A glutamine on a helix of the target, a TonB family protein from Accumulibacter sp., lies at the centre of the site considered here. The binder, a 113-residue nanobody, meets it with both loop and framework residues. All structures and binding effects described are computed predictions, and none has been measured in a laboratory.

The target sequence is: MYGGAAAREVDAADSRSGAATPGTAISADDLRQYRVDLAIASRRFKRYPVLARERGWEGRVEVAVTVSAWQPRPQLSLFRSSGHAALDQQAVAMLEQASASTALPAGLKGRDFRLLLPVDFMLDDDR

The starting nanobody, numbered sequentially rather than by an antibody scheme, is: DVQLVESGGGLVQPGGSLRLSCAASESIFRFGTMAWYRQGPGEQRELVAVIFSGGNTSYADSVKGRFTISRDNAKNMVYLLMSNLRPEDTAVYYCNRGGFEPWGQGTQVTVSS

That glutamine, Gln89, forms hydrogen bonds with the binder's Tyr37 and Gly98 backbone, and lies against its Leu47, Val50 and Phe52. Farther along the helix, target Glu96 and Gln97 hydrogen-bond to binder Thr33 and Arg97 respectively, while CDR2 reaches a neighbouring target strand, Gln75 to Leu78. Each design mutates the current lead, the best binder so far, which at first is the starting nanobody.

Thr33→Lys is predicted to be a large regression from the current lead. In CDR1, Thr33 hydrogen-bonds to target Glu96 through both backbone and side chain. Lysine might seem a natural partner for a glutamate, yet the variant cannot be placed reliably on the target. Its long side chain probably cannot reproduce the close fit of the short hydroxyl.

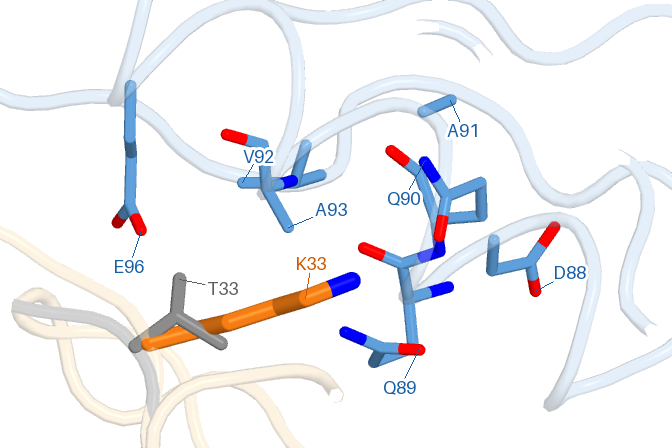
Thr33→Lys is overlaid on the lead's pose near target Val92, Ala93 and Glu96, with the old side chain gray, the new one orange and target residues blue. Only one of the repeated predictions is pictured each time, with dashes for its possible hydrogen bonds; the text counts only contacts that most of the models share.

With Phe31→Pro/Tyr59→Arg/Gly98→Ala, predicted binding is diminished. Binder Phe31 and Tyr59 only graze target Glu96 and Ala85, whereas Gly98 in CDR3 brings its backbone up to target Gln89. No dependable binding arrangement emerges. An added methyl may crowd that approach, or proline may distort CDR1, but the effects cannot be separated.

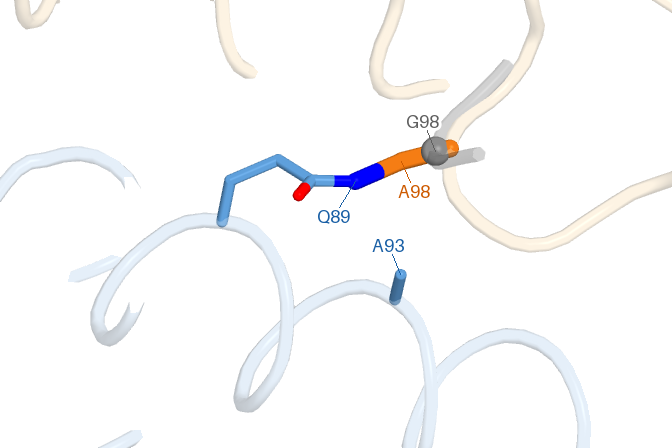
Gly98→Ala is shown beside target Gln89 and Ala93.

The computed affinity of Arg30→Leu/Val50→Tyr/Tyr59→Pro comes out far behind the current lead. Binder Arg30 has no steady partner, but Val50 rests against target Gln89, where a tyrosine ring may not fit. Proline at binder position 59 could also disturb the backbone near target Ala85. The variant's placement is uncertain, so both explanations are inferences.

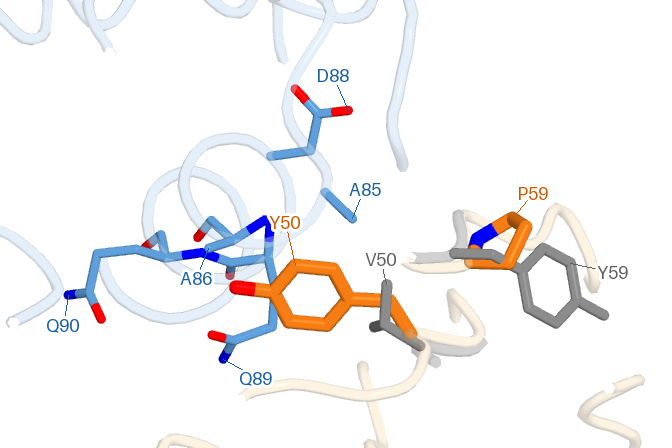
Val50→Tyr/Tyr59→Pro is overlaid on the lead's pose near target Ala85, Asp88 and Gln89.

In the Gly32→Asp/Phe52→Trp/Ser53→Gly design, the binder's modelled hold is much weaker. Phe52 in CDR2 bridges the target's strand and helix, touching Ser77, Leu78, Asp88, Gln89 and Val92, while binder Ser53 hydrogen-bonds to the target's Leu76 backbone. The variant finds no settled position. Tryptophan may be too bulky, glycine gives up the hydroxyl, and aspartate may be repelled by nearby target Glu96.

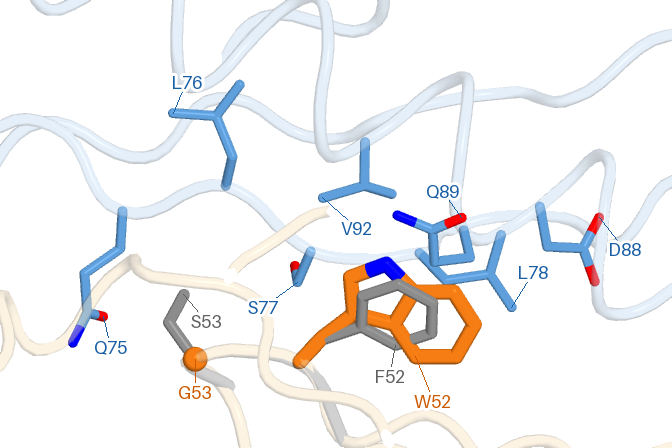
Phe52→Trp/Ser53→Gly is overlaid on the lead's pose near target Leu76, Leu78 and Val92.

Ser53→Thr is a predicted step back from the current lead. Threonine keeps the hydrogen bond to the target's Leu76 backbone and adds contact with its Gln75. However, binder Phe52 loses touch with target Ser77, and binder Gly98 loses its bond to target Gln89. The extra methyl may shift the binder enough that a local gain costs more elsewhere.

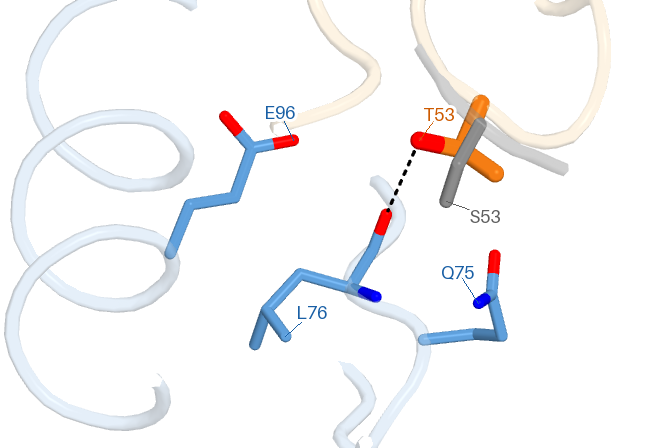
Ser53→Thr is shown with target Gln75, Leu76 and Glu96.

When Arg30→Lys is examined, predicted binding is essentially unaffected. The CDR1 arginine makes no lasting contact, and lysine merely brushes target Arg73, while binder Phe52 loses its contact with target Ser77. Exchanging one positive side chain for another at the rim appears to matter little, and the mutation is not kept.

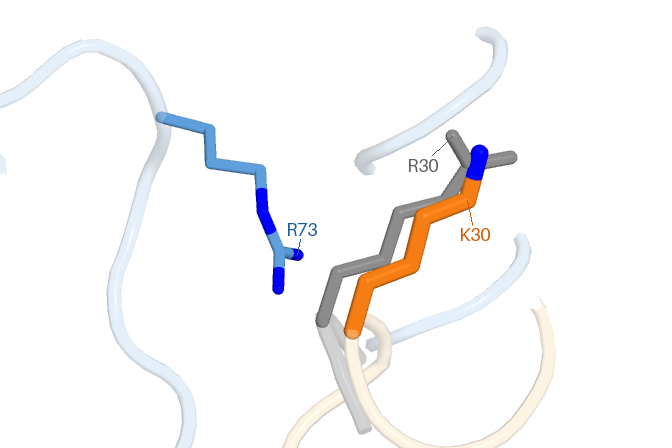
Arg30→Lys is shown beside target Arg73.

Set against the current lead, Ser58→Thr falls far behind in expected affinity. Ser58 in CDR2 sits against target Ala85, and with threonine no reliable complex is obtained. Since the hydroxyl is retained, the likely difficulty is the added methyl branch, which suggests little spare room beside the helix.

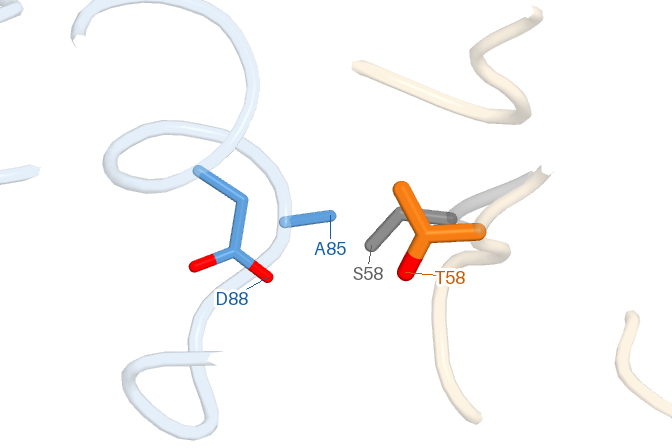
Ser58→Thr is shown with target Ala85 and Asp88.

In the Arg30→Ser/Gly55→Asp/Phe100→Trp design, the predicted hold on the target is stronger. Phe100 in CDR3 lies against target Gln97, and the larger tryptophan also reaches target Arg47 and Ala93. A broad indole ring suits the flat ends of arginine and glutamine side chains. Binder positions 30 and 55 have no steady contact before or after, so tryptophan is a plausible contributor, although it is not tested alone. Elsewhere, binder Gln44 gains contact with target Leu51, while binder Phe52 leaves target Ser77 and binder Ser53 loses its bond to target Leu76. All three mutations pass into the current lead.

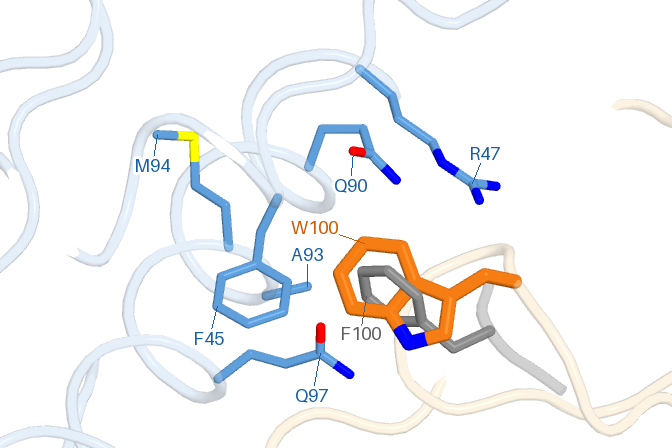
Phe100→Trp is shown among target Phe45, Arg47, Ala93 and Gln97.

Phe52→Glu/Ser53→Asn/Gly98→Tyr is computed to be a large regression. The binder adopts a different pose, in which its Glu52 forms a salt bridge with target Arg73 and a hydrogen bond with target Gln75. Its Asn53 bonds to target Glu96, and its Tyr98 meets target Thr66 and Gln75. These pairings apparently fail to replace the aromatic packing of Phe52 and the Gly98 backbone bonds, which in the lead reach target Gln89 and Gln90.

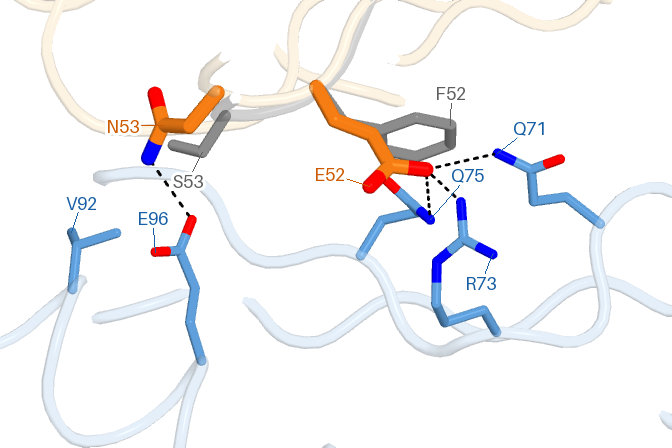
Phe52→Glu/Ser53→Asn is shown near target Arg73, Gln75 and Glu96, with the lead overlaid on the variant's pose.

With Ile28→Thr/Thr33→Asp/Gly98→Ser, modelled binding is greatly diminished. Binder Ile28 only skims target Arg73, but Thr33 and Gly98 both hydrogen-bond to the target helix. The variant has no well-defined placement. Aspartate would confront target Glu96 with a like charge in place of a hydrogen-bond donor, and serine may crowd target Gln89.

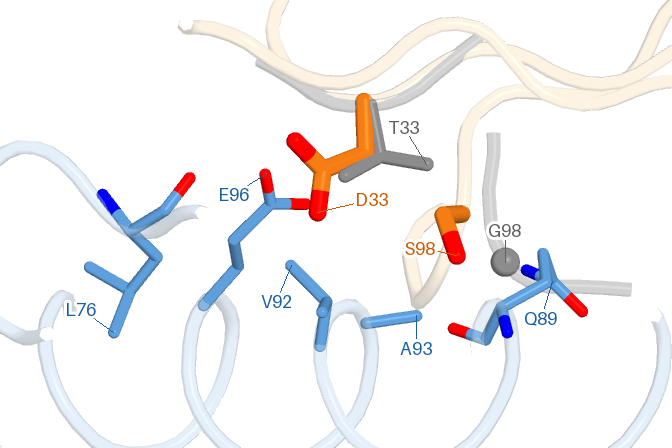
Thr33→Asp/Gly98→Ser is overlaid on the lead's pose near target Gln89, Ala93 and Glu96.

The predicted affinity of Ser58→Gly comes out ahead of the current lead. Removing the side chain reduces the packing against target Ala85 to a light touch, so the contacts alone do not explain the gain. Together with the threonine result, it suggests that less bulk here lets the binder settle more comfortably against the helix. This design becomes the current lead.

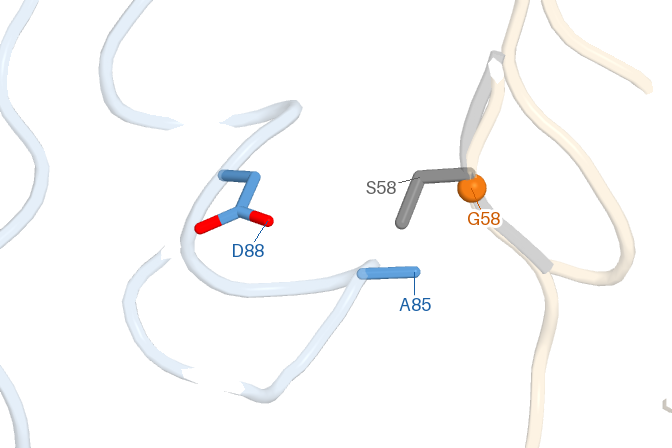
Ser58→Gly is shown with target Ala85 and Asp88.

In the Phe31→Ser/Asn56→His/Gly58→Ala design, the computed hold is weaker. Asn56 in CDR2 hydrogen-bonds to the backbone of target Leu78, whereas histidine simply leans on that residue. Alanine restores packing against target Ala85, and Ser31 keeps a faint contact with target Gln75 but not Gln71. Although binder Trp100 gains contact with target Phe45, the lost bond or the renewed bulk at position 58 may outweigh it.

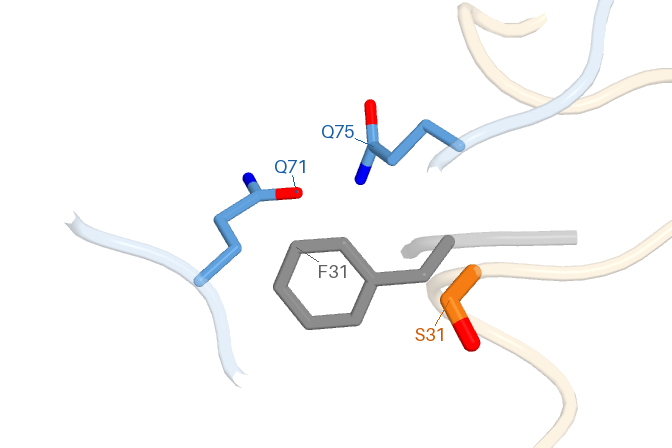
Phe31→Ser is shown with target Gln71 and Gln75.

Phe52→Tyr/Ser53→Arg/Gly98→Phe marks a steep predicted decline from the current lead. In the lead, Phe52 nestles between target Leu78 and the helix, Ser53 now hydrogen-bonds to target Gln75, and Gly98 lightly contacts target Gln89 and Ala93. Every replacement is larger, so crowding may explain why no convincing complex is found.

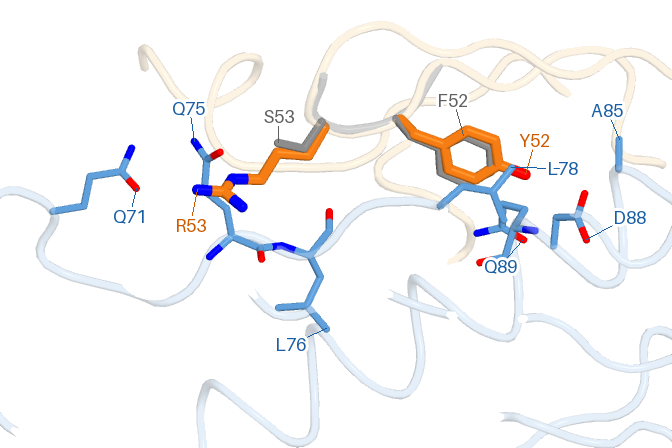
Phe52→Tyr/Ser53→Arg is overlaid on the lead's pose near target Gln75, Leu78 and Asp88.

Under Phe31→Tyr/Val50→Ala/Gly98→Ala, expected binding is sharply reduced. Binder Phe31 is peripheral, just reaching target Gln71 and Gln75. The other mutations remove bulk at one point beside target Gln89 and add it at another. They may spoil the fit around that glutamine, although the variant's position is too uncertain to tell.

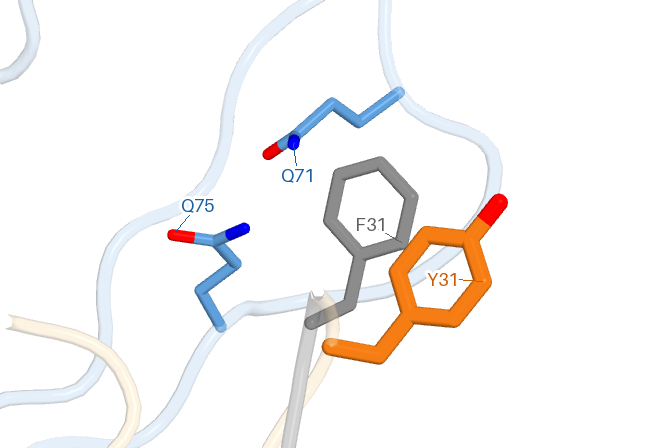
Phe31→Tyr is overlaid on the lead's pose near target Gln71 and Gln75.

The modelled affinity of Phe52→Leu trails the current lead by a wide margin. This mutation isolates the ring that contacts target Leu78, Asp88, Gln89 and Val92, and without it the binder has no clear resting place. Hydrophobicity alone seems insufficient, probably because branched leucine lacks the reach and flat face needed to span strand and helix.

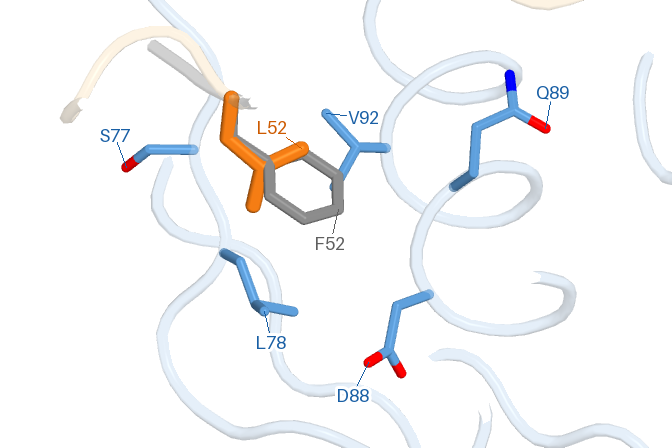
Phe52→Leu is overlaid on the lead's pose among target Leu78, Asp88, Gln89 and Val92.

In the Thr33→Asn/Phe52→Arg/Trp100→Tyr design, the predicted hold is far weaker. The mutations alter the partner of target Glu96, put a charge beside target Leu78 and Val92, and shrink the ring against target Arg47 and Gln97. No new contacts can be assigned with confidence. Losing Phe52 might suffice, but the individual costs are unknown.

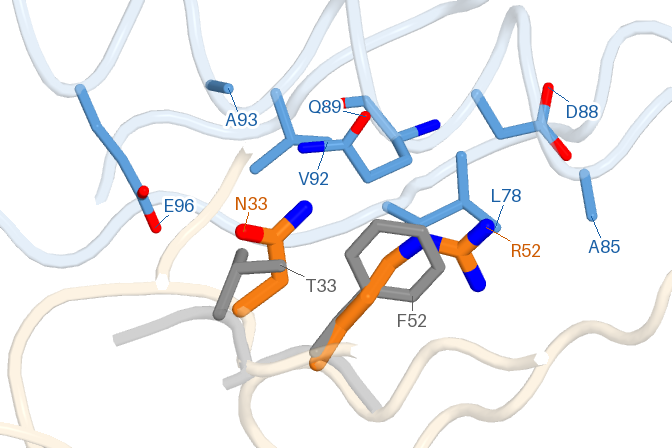
Thr33→Asn/Phe52→Arg is overlaid on the lead's pose near target Leu78, Val92 and Glu96.

Gly32→Asp/Ser53→Tyr/Gly99→Asp is a large computed regression from the current lead. Binder Gly32 lies just within reach of target Glu96, and binder Gly99 of target Arg47 and Gln89. Although Asp99 could in principle pair with that arginine, no trustworthy arrangement results. Both loops may need glycine's compactness, and tyrosine is probably too long to preserve the serine's bond to target Gln75.

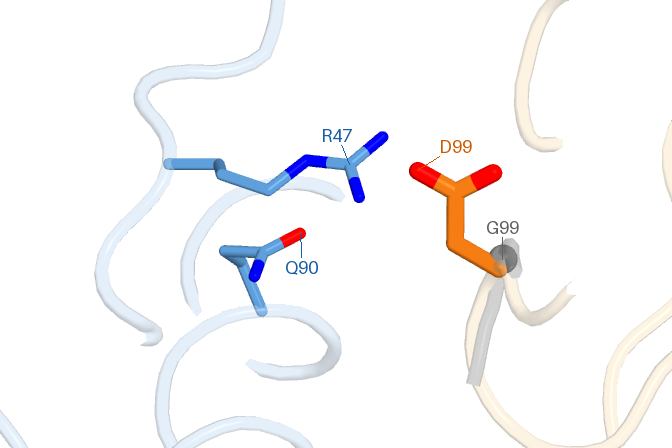
Gly99→Asp is overlaid on the lead's pose near target Arg47 and Gln90.

The best design overall carries Arg30→Ser/Gly55→Asp/Ser58→Gly/Phe100→Trp. It is predicted to bind far better than the starting nanobody, and its interface is modelled with confidence.

Its sequence is: DVQLVESGGGLVQPGGSLRLSCAASESIFSFGTMAWYRQGPGEQRELVAVIFSGDNTGYADSVKGRFTISRDNAKNMVYLLMSNLRPEDTAVYYCNRGGWEPWGQGTQVTVSS

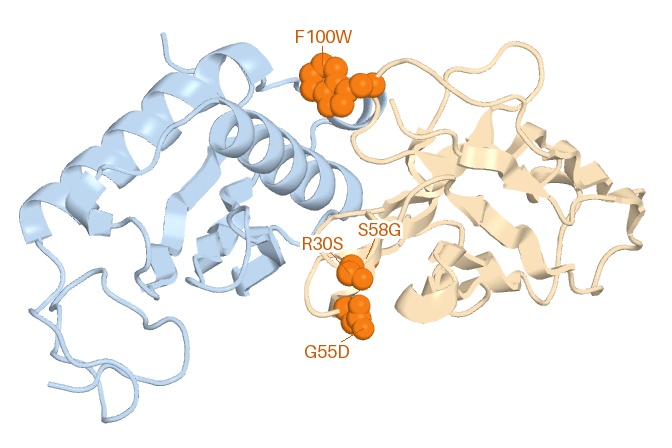
The whole final complex is shown with the target pale blue, the binder pale orange and the side chains that differ from the start as orange spheres.

The predictions favor a binder that surrounds target Gln89 with a hydrogen bond from Tyr37 and nonpolar packing from Leu47, Val50 and Phe52. Single mutations argue most directly for phenylalanine at binder position 52, threonine at 33 opposite target Glu96, and glycine at 58 beside target Ala85. Along the target strand, small polar side chains fit well, with binder Ser53 bonding to Gln75 and binder Asn56 to the Leu78 backbone. Tryptophan at binder position 100 covers target Arg47 and Gln97, though its benefit is seen only in combination. The framework extends the interface, with Gln44 against target Val50, and Glu46 touching target Leu51 and forming a salt bridge with target Arg55.

The predictions disfavor replacing binder Phe52, placing a charge at position 33, or adding a methyl branch at 53 or 58. Designs that enlarge binder Gly32, Gly98 or Gly99, or resize its Val50, also fare poorly, although always alongside other mutations. The favored binder has aromatic rings at positions 52 and 100 and keeps its side chains small where its backbone approaches the target helix.